# Side-chain swaps in a minibinder against a CRM domain-containing protein

The binder covers a largely helical surface of a CRM domain-containing protein, where leucine, isoleucine and alanine side chains lie among acidic residues and an arginine, with a loop along one edge.

Target sequence: MTLNKKQVQHLKSLAHPLKPVVMIGNNGLTEGVLAEIEQTLAHHELIKVKIAGEDREIKNLIADAIVRETGAYNVQIIGKTLVLYRQSEERRIILPK

The binder has 63 residues and meets this surface with two helices.

Starting sequence: GEEEKRREKQRIIHQIKTEAFPLWDAYYEAAAAGRTEEAARLREAGRRSFRYLFRKLLDLLAQ

Every verdict on binding here comes from a prediction, and the structures too are computed rather than measured. Each swap changes a binder residue in the best design so far, and the result is compared with that design.

1. F21Q, in the first helix, is predicted to weaken binding greatly. The binder's Phe21 rests against target Leu61, Asp64, Ala65 and Arg68. Glutamine hydrogen-bonds to Asp64 and Arg68 but leaves Leu61 and Ala65, and the binder's Trp24, Tyr28 and Phe50 also lose contacts. In this setting, the polar bonds apparently cannot make up for the lost packing. The starting design stays.

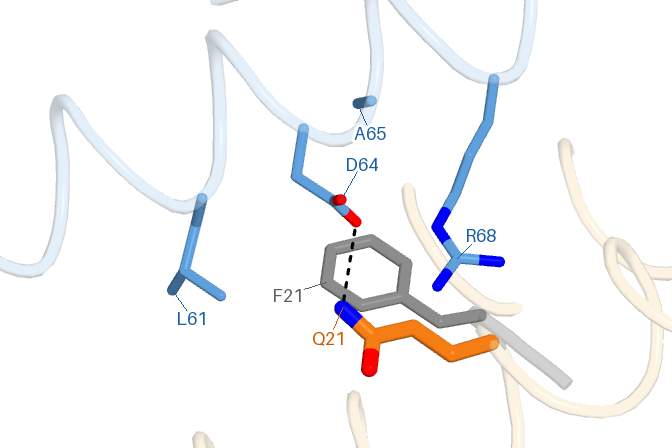
F21Q beside target Leu61, Asp64, Ala65 and Arg68, with the old side chain gray, the new one orange and target residues blue. In every panel, a dashed line is a polar contact in that particular model; only those that persist from model to model count as bonds in the text.

2. R43N, in the second helix, leaves predicted affinity about the same. The binder's Arg43 forms a salt bridge with target Glu69 and a hydrogen bond to its backbone, whereas the shorter asparagine makes no lasting contact. The binder's Arg51 picks up a salt bridge to Glu69, which may compensate. The swap is not kept.

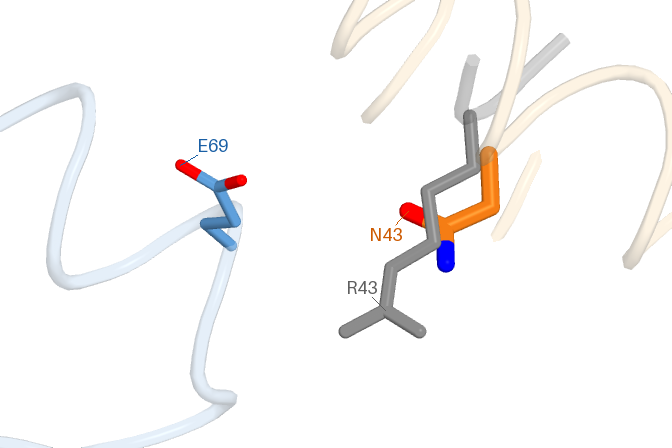
R43N beside target Glu69.

3. Together, K17A and F54Q are predicted to improve binding. Binder Lys17 only grazes target Leu61, and alanine has no stable partner. In the second helix, binder Phe54 lies against target Ile58, Leu61 and Ile62, while glutamine instead meets the loop at Gly28 and Leu29 and hydrogen-bonds to the Leu29 backbone. Binder Leu58 also gains contact with target Asn27. An amide suits exposed loop backbone and could explain the gain, though neither swap is tested alone. Both are carried forward.

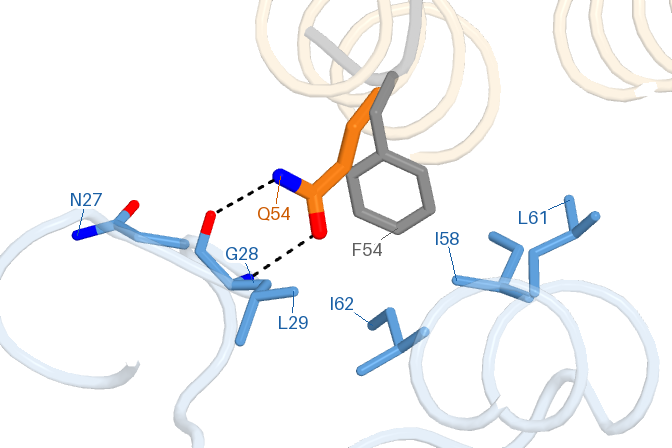
F54Q among target Asn27, Gly28, Leu29, Ile58, Leu61 and Ile62.

4. With F21I, predicted affinity is lower. Isoleucine keeps the contact with target Arg68 but loses those that phenylalanine makes with Leu61, Asp64 and Ala65. The shorter, branched side chain probably cannot span this patch, and it offers no hydrogen bonds in exchange. The binder keeps Phe21.

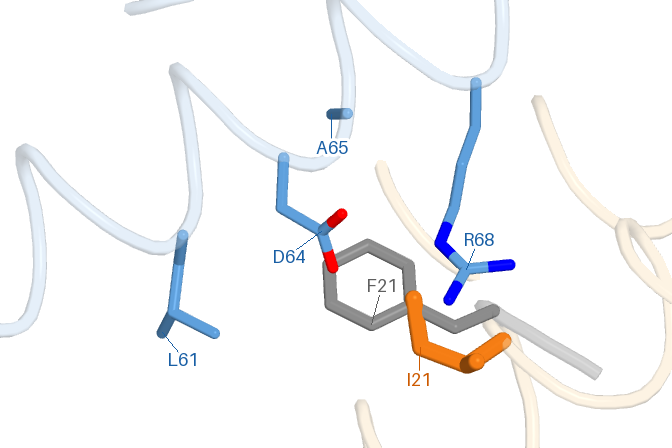
F21I facing target Leu61, Asp64, Ala65 and Arg68.

5. F21Q, now made alongside binder Ala17 and Gln54, is computed to be roughly neutral. Glutamine again trades the ring's packing for hydrogen bonds to target Asp64 and Arg68. This time the second helix gains contacts, with binder Arg47 reaching target Leu34 and binder Arg51 reaching target Leu29. A better hold near the loop may cushion the loss, and the contrast with design 1 shows that a swap's cost depends on the rest of the binder. Phenylalanine stays.

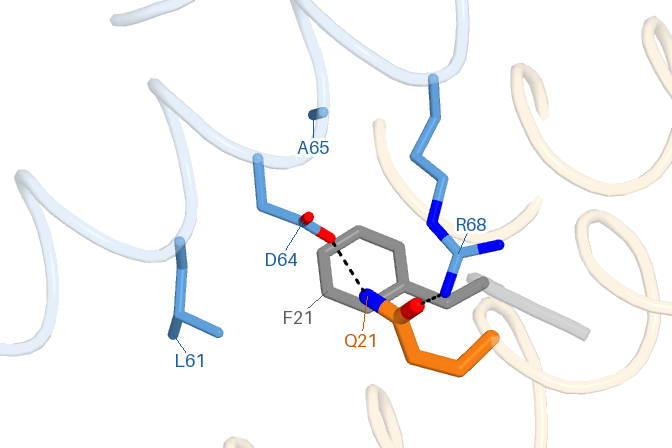
F21Q with target Leu61, Asp64, Ala65 and Arg68.

6. The pair F21Y and Q54F is predicted to impair binding severely. Tyrosine touches target Asp64 and Arg68 and hydrogen-bonds to the Leu61 backbone, but gives up Ala65. Phenylalanine at position 54 returns to target Ile58, Leu61 and Ile62, abandoning the bond to Leu29. The result fits a role for that loop bond, although the added hydroxyl at position 21 may share the blame. Neither swap is kept.

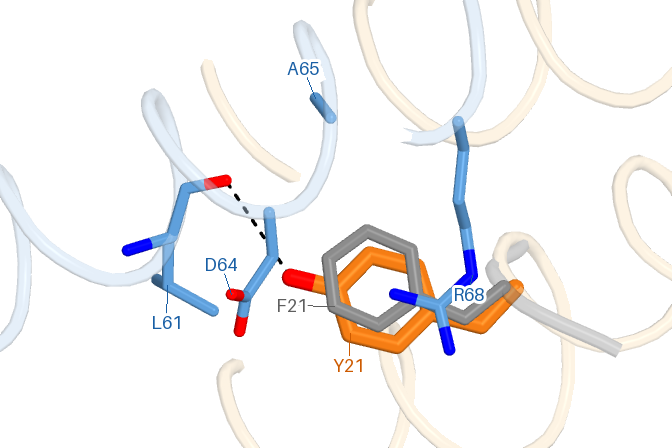
F21Y against target Leu61, Asp64, Ala65 and Arg68.

7. L57P is computed to be highly unfavorable. Leucine and proline both touch target Ile58, so the contacts do little to explain the drop. Proline lacks the backbone NH needed for helical hydrogen bonding and probably distorts the second helix. The binder retains Leu57.

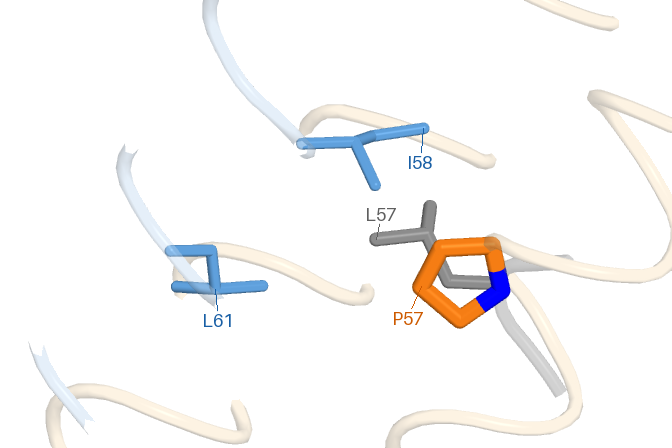
L57P near target Ile58 and Leu61.

8. L58F makes little difference to predicted affinity. Binder Leu58, late in the second helix, contacts target Asn27 and Ile58, while the larger ring contacts Asn26, Gly28 and Ile62. One arrangement along the loop seems about as good as the other, and leucine stays.

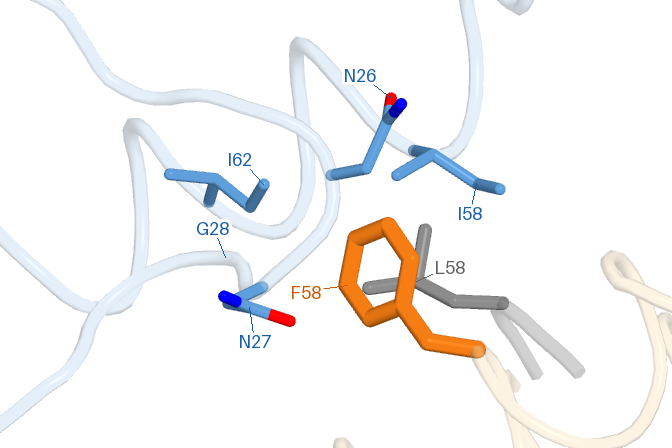
L58F among target Asn26, Asn27, Gly28, Ile58 and Ile62.

9. After I13K, in the first helix, predicted binding is essentially unchanged. Lysine lies against target Glu57 and Leu61 as isoleucine does, and adds a salt bridge to Glu57. The cost of drawing the charges out of water may cancel their attraction. The swap is set aside.

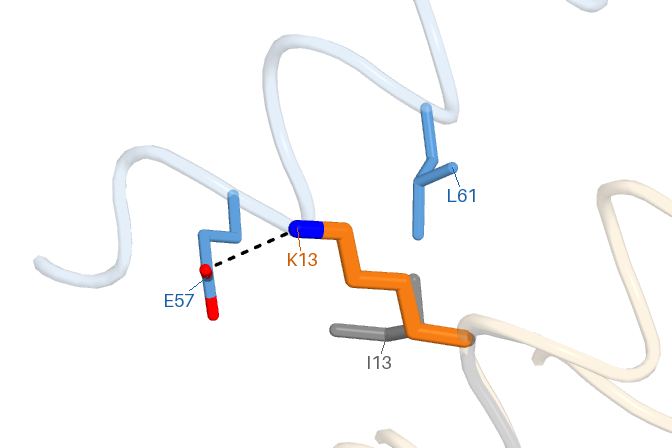
I13K beside target Glu57 and Leu61.

10. Combining W24K with L58Q is predicted to weaken binding. Binder Trp24, in the first helix, covers target Ala65, Arg68 and Glu69 and hydrogen-bonds to Glu69. Lysine touches Arg68 and forms a salt bridge with Glu69, but no longer reaches Ala65. Glutamine at position 58 bonds to the backbone of target Asn26 and Asn27 while losing Ile58. Both swaps exchange nonpolar packing for polar contacts, so either could be responsible, and both are dropped.

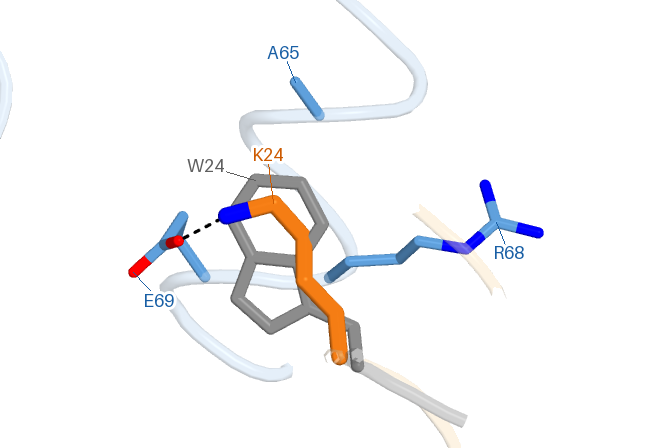
W24K facing target Ala65, Arg68 and Glu69.

11. Predicted affinity holds about level with I16V. Valine is one carbon smaller than isoleucine yet still reaches target Leu61 from the first helix, which may be all this position requires. The best design so far is unchanged.

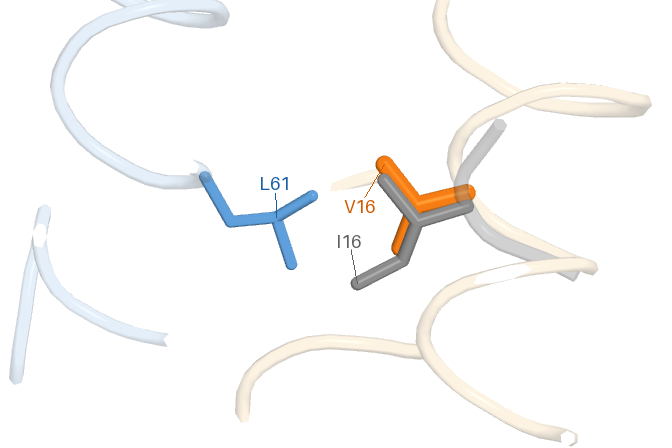
I16V beside target Leu61.

12. With F21W and F50Q, predicted affinity is much lower. Tryptophan keeps most of the contacts at position 21 and hydrogen-bonds to target Asp64, but loses Ala65, as does the binder's neighboring Trp24. Binder Phe50, in the second helix, sits among target Leu29, Leu61, Ile62 and Ala65, of which glutamine retains only Ala65. A polar group in this hydrophobic patch is a likely cause, though crowding by the larger ring cannot be excluded. Both phenylalanines stay.

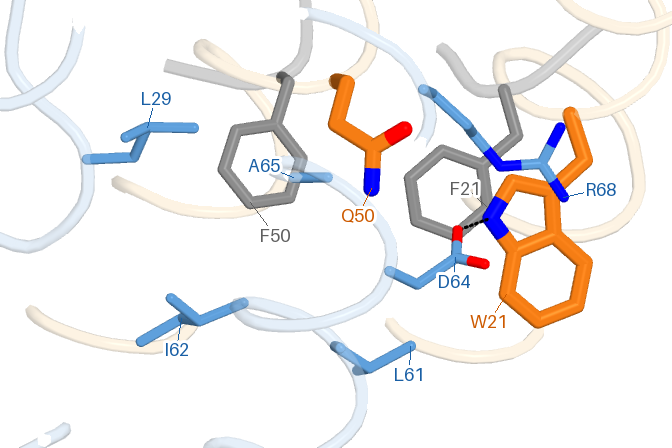
F21W and F50Q with target Leu29, Leu61, Ile62, Asp64, Ala65 and Arg68.

13. R51L, in the second helix, is predicted to strengthen binding. Arginine touches target Glu31 and forms a salt bridge with it. Leucine gives up the charge pair but lies along Leu29, Thr30 and Glu31, while binder Arg47 settles against target Glu31 and Leu34. Broader packing at the loop probably outweighs the lost bridge, especially as Arg47 also pairs with Glu31. This becomes the best design so far.

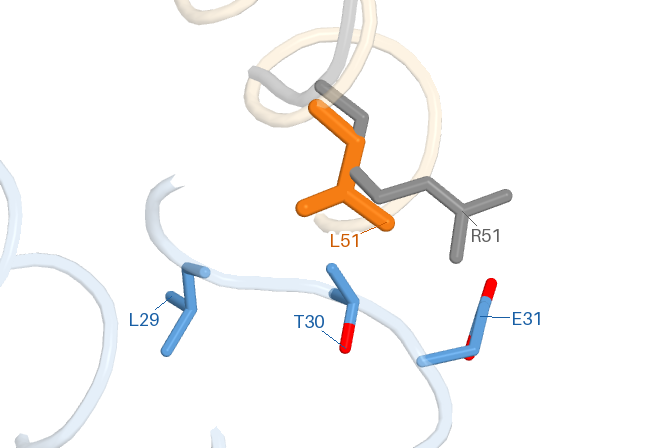
R51L along target Leu29, Thr30 and Glu31.

14. L51I and L61K together have no clear effect on predicted binding. Isoleucine keeps target Thr30 and Glu31 but loses Leu29, which suggests that this particular contact is dispensable. Near the binder's C terminus, lysine touches target Asp55 and Ile58 just as leucine does. Neither swap is carried forward.

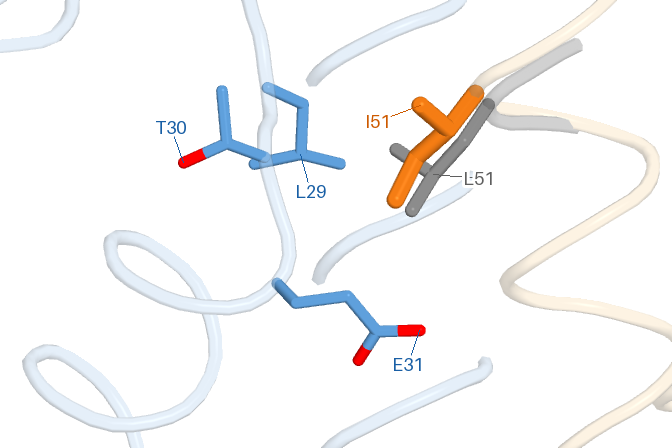
L51I near target Leu29, Thr30 and Glu31.

15. Y28R with L61V is computed to be about neutral. Binder Tyr28, late in the first helix, rests on target Arg68 and hydrogen-bonds to the backbone of Arg68 and Gly71, whereas arginine only brushes them. Valine keeps target Ile58 but not Asp55. New contacts from binder Tyr27 to target Glu69, and from binder Arg43 to target Glu38, may offset these losses. The pair is not kept.

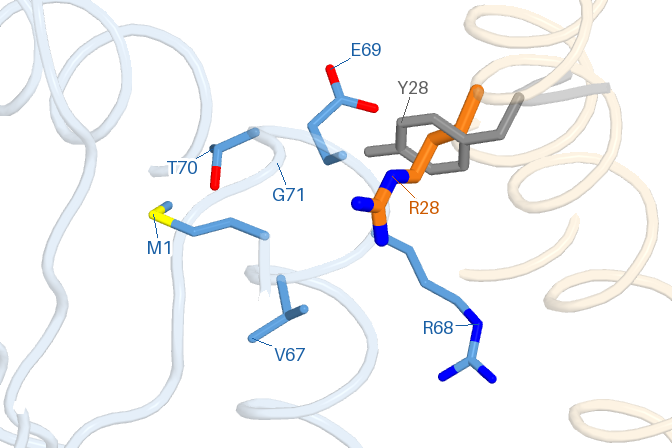
Y28R with target Val67, Arg68, Glu69, Thr70 and Gly71.

16. R47K scarcely moves predicted affinity. From the second helix, arginine forms salt bridges with target Glu31 and Glu69 and touches Leu34. Lysine keeps Glu31 and Leu34 but loses Glu69, so bridging both glutamates appears unnecessary. Arginine stays.

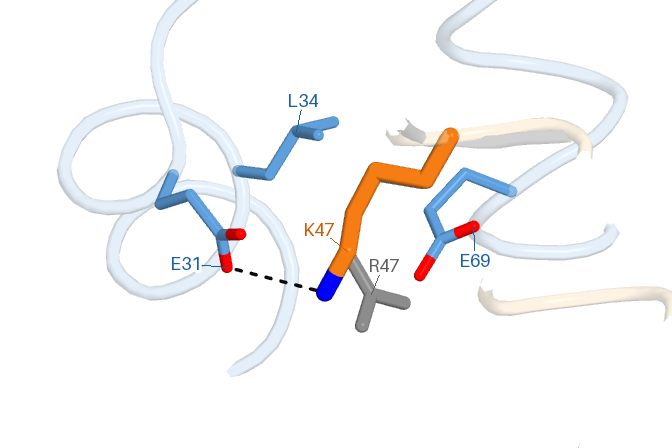
R47K among target Glu31, Leu34 and Glu69.

The best design overall is design 13, which carries K17A, R51L and F54Q. Its predicted affinity is much higher than that of the starting design, and its interface is modelled with confidence.

Final sequence: GEEEKRREKQRIIHQIATEAFPLWDAYYEAAAAGRTEEAARLREAGRRSFLYLQRKLLDLLAQ

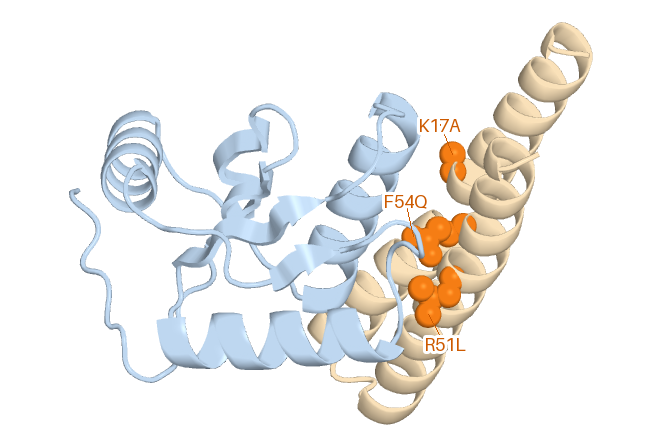
The final complex, with the target pale blue, the binder pale orange and the side chains changed by K17A, R51L and F54Q as orange spheres.

The predictions favor a binder that covers the target's Leu61, Ile62 and Ala65, and the neighboring Arg68, with aromatic side chains: Phe21, Trp24 and Phe50. The evidence for the last two comes only from paired swaps. Along the target's loop, they favor an aliphatic residue at binder position 51 and, in combination with Ala17, a glutamine at 54 that bonds to the backbone of target Leu29. Binder positions 13, 16, 28, 43, 47 and 61 tolerate the swaps tried, position 58 accepts phenylalanine, and adding or removing a salt bridge often changes little.

The changes to avoid are proline within the second helix, isoleucine at position 21, and combinations that put polar residues in place of binder Trp24 or Phe50. Glutamine at 21 is a risk, tolerated in one setting and very costly in another. Overall, the predictions favor broad aromatic packing on the target's helix, joined to close packing and a backbone hydrogen bond at its loop.